Designing a minibinder against a Bacteroidota flavodoxin domain

The surface this binder covers is made of a helix, a nearby strand and the loop leading into that strand. It belongs to a flavodoxin domain-containing protein from Bacteroidota, and the binder is a 73-residue minibinder. All structures and binding changes described here are computed predictions, not experimental observations.

Target sequence: MNGLVLYKSRYGATRQYADWIATDLRLPVIDPERIDERLLAASDFLLIGTSVYNGDLLLKTWLRGNTHQLEQKKLFFFIVCAPSPDVSKHGQIIMDNIPGALLRPSTDVFFLPGRWIFSDLSPSDGRALMEKALAEDDPAKKAVLSQDSDAVKKVNIAGVLEAVRSFVP

Starting binder: MILKKGDRVLITFEDNEEMELIVALDGLKVDGPILLYLVRSGDDEFRPLIAKNEAFFFAEGEPPRRIKVEILN

Each step makes one or more substitutions in the best binder so far, called the incumbent, and compares the variant with it.

1. Problem: If we introduce E62D, should we expect the binder to improve? Solution: No, expect no meaningful change. The binder's Glu62 lies in a loop and has no lasting contact with the target. Aspartate keeps the charge on a shorter side chain and has none either, which probably explains the tie. The starting design remains the incumbent.

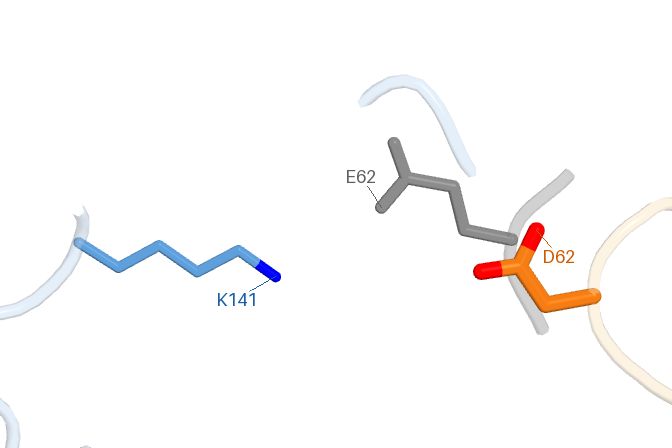
Close-up of E62D with the target's Lys141, showing the old side chain in gray, the new one in orange and the target in blue. The close-ups each come from a single predicted structure, whose polar contacts are dashed; the discussion ignores those that don't recur across predictions.

2. Problem: Does L28Q compromise predicted binding relative to the incumbent? Solution: No, it roughly matches it. The binder's Leu28, in a loop, rests against the target's Ile94, Thr107 and Val109. Glutamine keeps the Val109 contact, gives up Ile94 and hydrogen-bonds to the backbone of Thr107. The new bond may offset the lost hydrophobic contact. Leu28 stays.

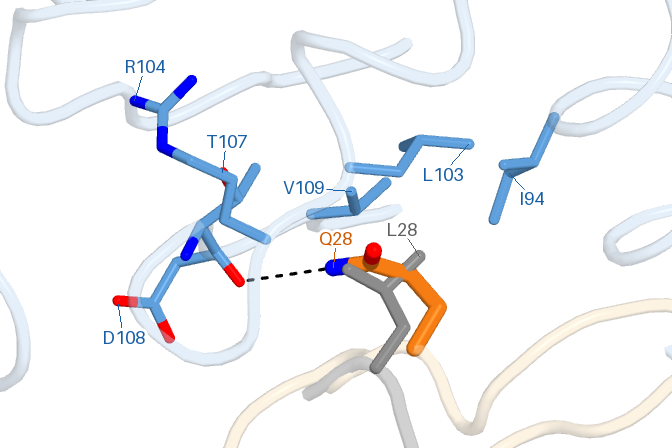
L28Q with the target's Ile94, Thr107 and Val109.

3. Problem: Is the variant with D31E and E60M predicted to be a poorer binder than the incumbent? Solution: Yes, a far poorer one. The binder's loop residue Asp31 pairs its backbone with that of the target's Val109 and hydrogen-bonds to the backbone of Phe111. Glu60, in another binder loop, only grazes the target's Ser88. The variant cannot be placed reliably, so its contacts are unknown. A longer side chain at 31 might spoil the fit along the strand, but either substitution could be responsible. Both are dropped.

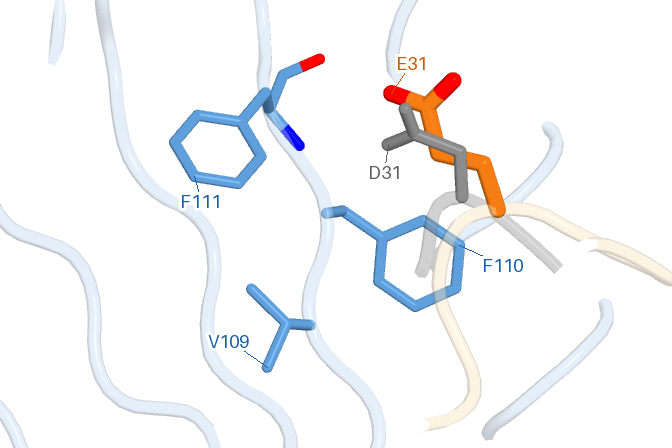
D31E with the target's Val109, Phe110 and Phe111, the variant overlaid on the earlier design's pose.

4. Problem: Is predicted binding lost with P48R and G61A? Solution: No, there is a large gain. Pro48, in the binder's fourth strand, just brushes the target's Ser88, whereas arginine lies against Val87 in the helix. Loop position 61 has no stable target contact as glycine or alanine. Elsewhere, the binder's Tyr37 gains the target's Gly91 and Phe46 gains Gly91 and Gln92, while Leu28 loses its contacts. Arginine's reach may help seat the binder on the helix, though alanine could also contribute by stiffening its loop. Both enter the new incumbent.

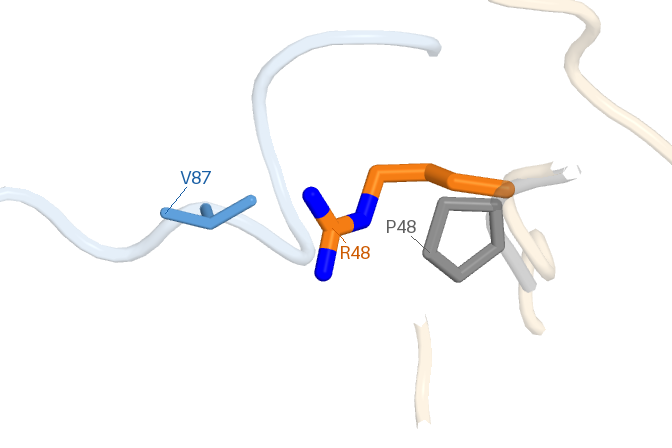
P48R with the target's Val87, the old binder overlaid on the new pose.

5. Problem: What consequence does L25M have for predicted binding? Solution: Binding is expected to become stronger. In the incumbent, the binder's loop residue Leu25 touches the target's Ile94 and Met95. Methionine keeps both and adds Gly91 and Leu103, so its longer, flexible side chain seems to cover this nonpolar patch more fully. The binder's Leu28 also regains Ile94 and Val109, although Lys29 loses its contact with the target's Ser106 and its salt bridge to Asp108. Met25 is carried forward.

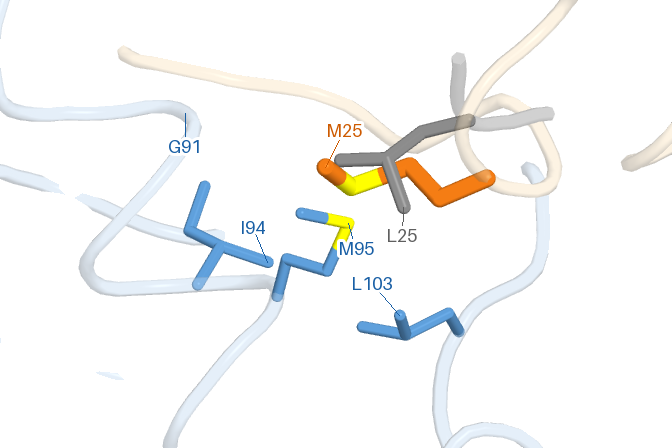
L25M with the target's Gly91, Ile94, Met95 and Leu103.

6. Problem: If we introduce F58Y, should we expect an improvement? Solution: No, predicted binding stays about the same. Phe58 sits in the binder's fifth strand, away from the target, and tyrosine's added hydroxyl finds no lasting partner across the interface. The incumbent is unchanged.

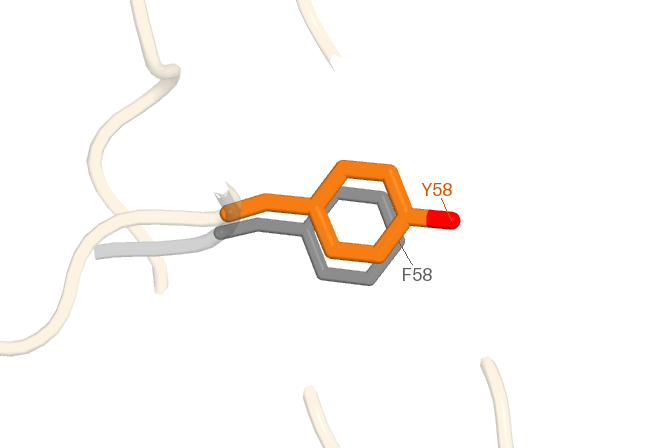
Close-up of F58Y, with no target residue near enough to be drawn.

7. Problem: Do K29S and D31N together compromise predicted binding? Solution: Yes, severely. Both lie in the binder loop that runs along the target's strand. Lys29 makes backbone hydrogen bonds with the target's Thr107 and Val109 and touches Asp108, close to the like-charged Lys74. Serine keeps those bonds and adds one to Asp108, and Asn31 keeps the hydrogen bonds of Asp31. The binder's Met25 loses the target's Leu103, and Leu28 loses Ile94. With so much preserved, the contacts do not fully explain the drop. Removing the charges may matter, but neither substitution is tested alone, and neither is kept.

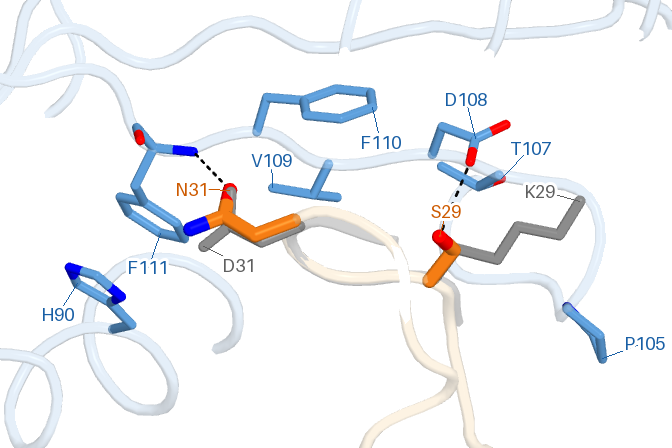
K29S and D31N with the target's Thr107, Asp108, Val109 and Phe111.

8. Problem: Is the R48N variant expected to be a poorer binder than the incumbent? Solution: Yes, a poorer binder. Asparagine trades the Val87 contact of the binder's Arg48 for contact with the target's Ser88 and hydrogen bonds to the backbones of Ser88 and Gly91. The binder shifts: Lys29 recovers its salt bridge to Asp108 but loses its backbone bond to Thr107, and Met25 leaves Ile94 and Leu103. The new polar bonds apparently do not make up for the disturbed packing. Arg48 stays.

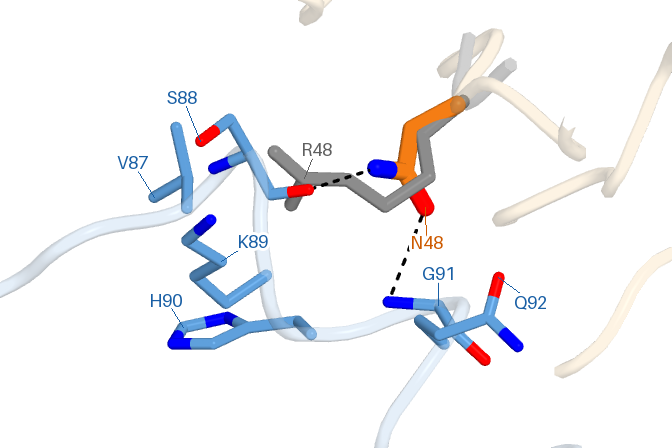
R48N with the target's Val87, Ser88 and Gly91, the old binder overlaid on the new pose.

9. Problem: Is predicted binding lost with L28V? Solution: No, it is gained. Like the leucine it replaces, the binder's Val28 touches the target's Ile94 and Thr107, but it exchanges Val109 for Leu103. The binder's Ile2, Asp26 and Lys29 pick up the target's Pro105, Leu103 and Ser106 respectively, while Tyr37 and Phe46 give up some contact with the helix. Leucine and the similarly long glutamine tied here, so a shorter side chain may let the binder settle closer to the target's loop. This variant becomes the incumbent.

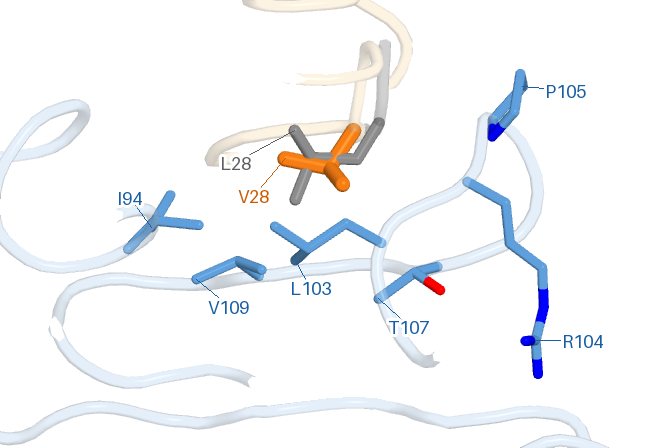
L28V with the target's Ile94, Leu103, Thr107 and Val109.

10. Problem: What consequence do D26I and R48F have for predicted binding? Solution: It becomes much weaker. The binder's loop residue Asp26 rests on the target's Leu103, while isoleucine only skims Pro105. Arg48 now lies against the target's Ser88, and phenylalanine finds no steady contact. The binder moves, and its Met25 leaves Ile94 and Met95 for Pro105. Losing that hold on the helix may be the cost, though it cannot be assigned to either substitution. The incumbent stands.

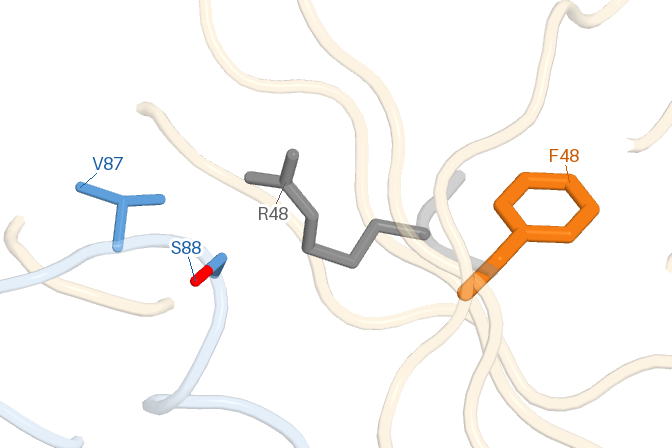
R48F with the target's Val87 and Ser88.

11. Problem: If we introduce G32I, should we expect the binder to improve? Solution: No, expect a steep decline. The binder's Gly32 follows the loop residues that pair with the target's strand, and it lightly touches the target's Asp108 and Phe110. With isoleucine, no dependable binding position emerges. The loop may need glycine's backbone freedom, or there may be no room for a branched side chain. Gly32 is retained.

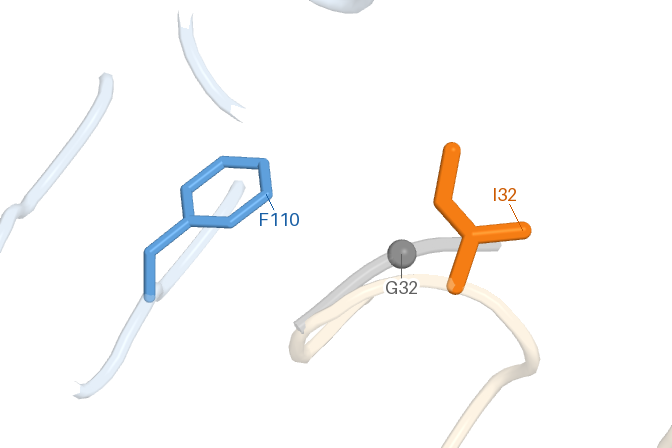
G32I with the target's Phe110.

12. Problem: Does L38N compromise predicted binding relative to the incumbent? Solution: Yes, greatly. Leu38, in the binder's third strand, lies over the target's Gly91 and Met95. Asparagine still touches Gly91 and hydrogen-bonds to its backbone, but no longer meets Met95. The binder's Ile2 and Asp26 also lose the target's Pro105 and Leu103. A small polar amide seems a poor replacement for a hydrophobic side chain spanning this face of the helix. Leu38 stays.

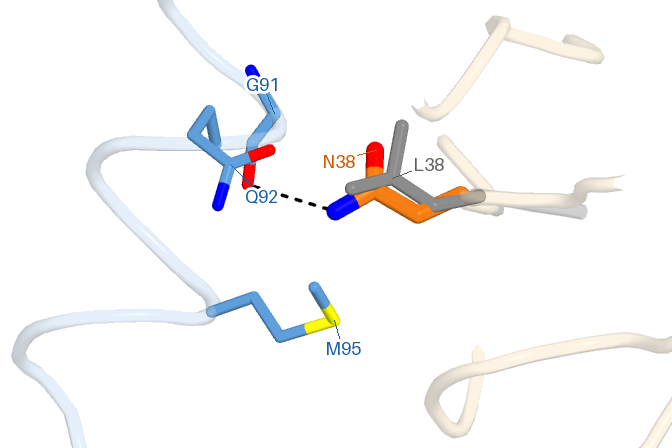
L38N with the target's Gly91, Gln92 and Met95.

13. Problem: Is the M25V variant predicted to be a poorer binder than the incumbent? Solution: Yes, much poorer. The binder's Met25 bridges the target's Ile94, Met95 and Leu103, and the valine variant has no trustworthy modelled position. Valine is hydrophobic too, but short and branched near the backbone. Since methionine also outdoes leucine, reach probably matters here. Met25 is kept.

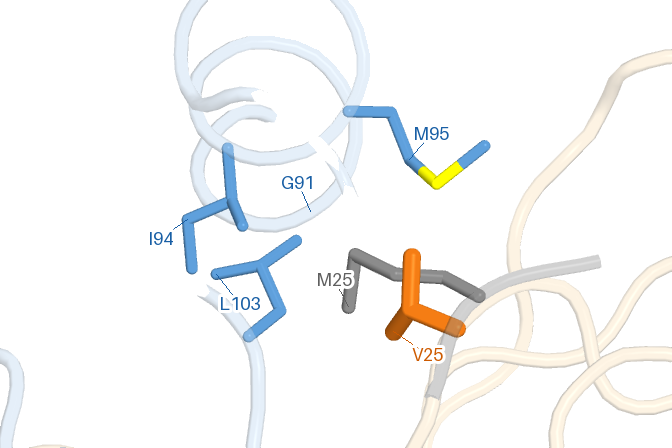
M25V with the target's Gly91, Ile94, Met95 and Leu103.

14. Problem: Is predicted binding lost with K29F and V30N? Solution: Yes, it declines sharply. In the incumbent, the binder's Lys29 lies along the target's Ser106, Thr107 and Asp108, keeps its backbone bonds and again forms the salt bridge to Asp108. Its loop neighbor Val30 leans on the target's Phe111. The variant's placement is too uncertain to read contacts from. Phenylalanine cannot form the salt bridge, and asparagine is less suited to an aromatic ring than valine, so either could hurt. Neither is adopted.

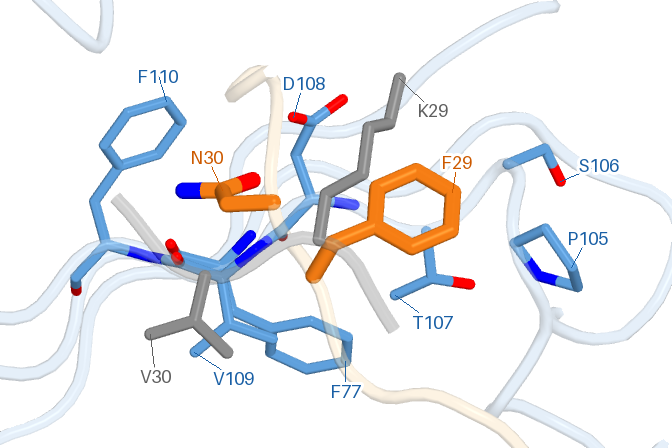
K29F and V30N with the target's Ser106, Thr107, Asp108 and Val109, the variant overlaid on the earlier design's pose.

15. Problem: What consequence do I2L and K29E have for predicted binding? Solution: It becomes far weaker. Ile2, in a loop at the binder's N-terminus, touches the target's Pro105, and leucine is a mild change. Glutamate at 29 reverses the charge, which might suit the target's nearby Lys74 but would repel Asp108. That repulsion is a plausible cause, although the substitutions come together and the variant yields no reliable arrangement to inspect. The incumbent remains.

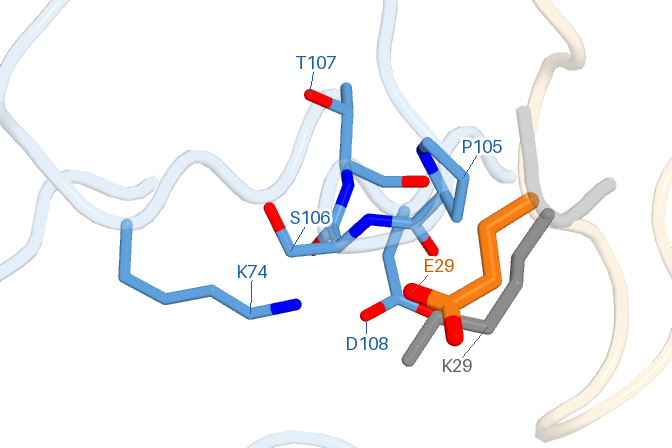
K29E with the target's Lys74 and Asp108, the variant overlaid on the earlier design's pose.

16. Problem: If we introduce D26F and L38Q, should we expect the binder to improve? Solution: No, expect a large decline. The binder's Phe26 touches the target's Leu103, as Asp26 does. Gln38 keeps Gly91 but, unlike leucine, misses Met95. The binder's Val28, Lys29 and Leu35 also lose the target's Ile94, Thr107 and Pro105 respectively. The resemblance to L38N suggests that a polar residue at 38 is costly, though Phe26 may share the blame. Both are discarded.

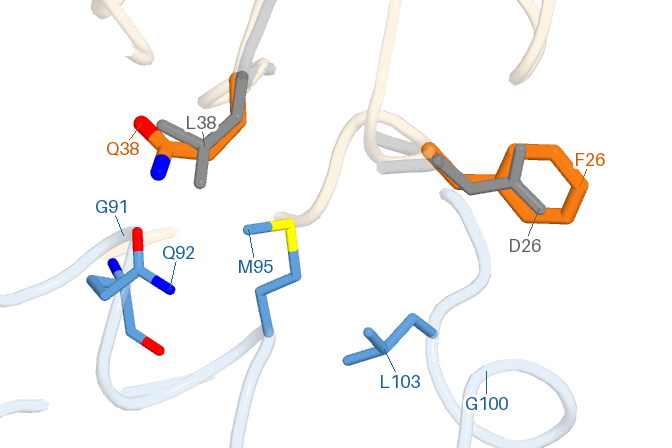
L38Q and D26F with the target's Gly91, Met95 and Leu103.

17. Problem: Does R48A compromise predicted binding? Solution: Yes, by a wide margin. The binder's Arg48 rests against the target's Ser88, which alanine scarcely reaches. Farther off, the binder's Met25 loses Ile94 and Leu103, as it does with R48N, and Ile2 loses Pro105. Arginine has no salt bridge here, so its value may lie in a long, flexible side chain that supports the binder's overall seating. Arg48 is retained.

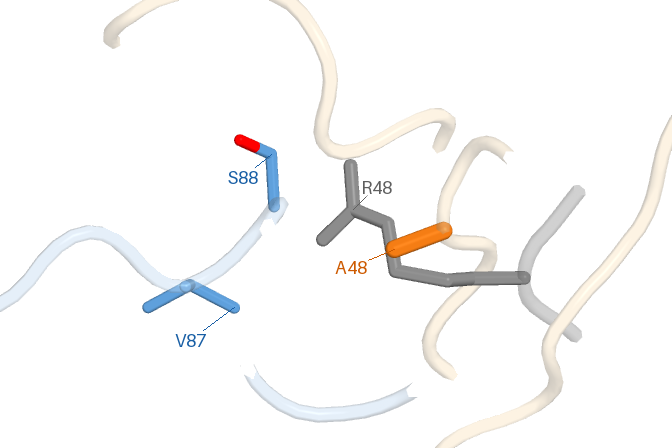
R48A with the target's Val87 and Ser88.

18. Problem: Is the variant with I2D and L38R predicted to be a poorer binder than the incumbent? Solution: Yes, far poorer. Aspartate at binder position 2 loses the contact with the target's Pro105. Arg38 touches Met95 and hydrogen-bonds to its backbone, but no longer covers Gly91. The binder's Leu36 gains Gly91 and Ile94, while Met25 loses Ile94 and Leu103. Both substitutions put a charge where a hydrophobic contact was, and either may account for the result. Neither is kept.

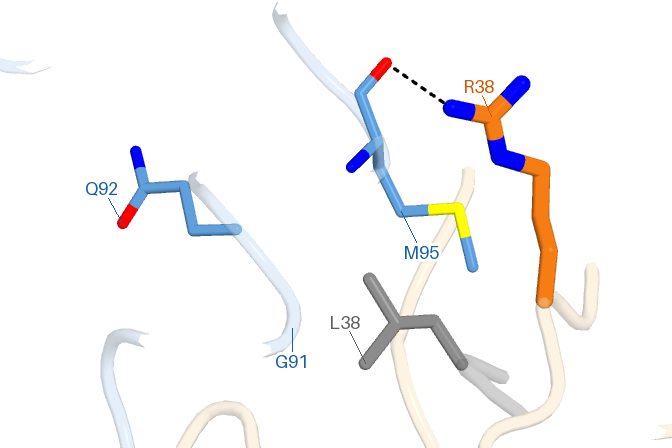
L38R with the target's Gly91, Gln92 and Met95.

The best design overall is the incumbent from step 9, carrying L25M, L28V, P48R and G61A. It is predicted to bind far better than the start, and its interface is modelled with confidence.

Final binder: MILKKGDRVLITFEDNEEMELIVAMDGVKVDGPILLYLVRSGDDEFRRLIAKNEAFFFAEAEPPRRIKVEILN

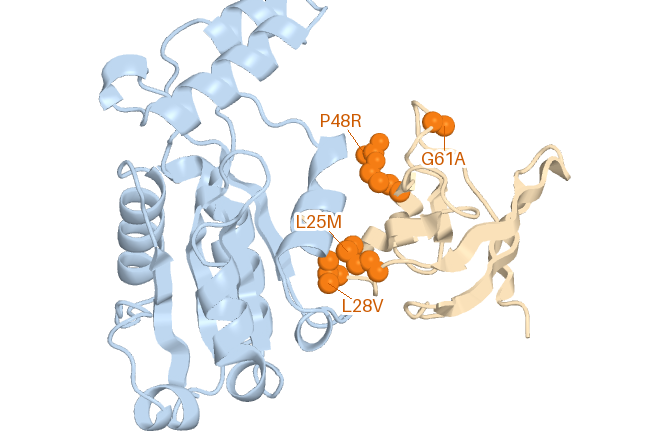
The final complex, with the target in pale blue, the binder in pale orange and the side chains that differ from the start as orange spheres.

What does this target want from a binder? The predictions favor hydrophobic cover for the target's Gly91, Ile94, Met95 and Leu103, supplied by a long methionine at binder position 25, a compact valine at 28 and leucine at 38. The binder's Phe46 adds contact with Met95, and Ile2 and Leu35 meet Pro105. Beside the target's Val87 and Ser88, arginine is the preferred residue at binder position 48.

Along the target's strand, the predictions favor keeping the binder loop as it starts: Lys29 and Asp31 for backbone pairing, Lys29 also facing Asp108, Val30 against Phe111, and glycine at 32. Only the glycine is tested alone, so the individual side-chain needs at 29 to 31 are less certain, as are those at 2 and 26.

The predictions argue against a short side chain at 25 or 48, a bulky one at 32 and a polar one at 38. They give no reason to trade hydrophobic packing for an extra hydrogen bond, and conservative substitutions away from the interface, at 58 and 62, make little computed difference.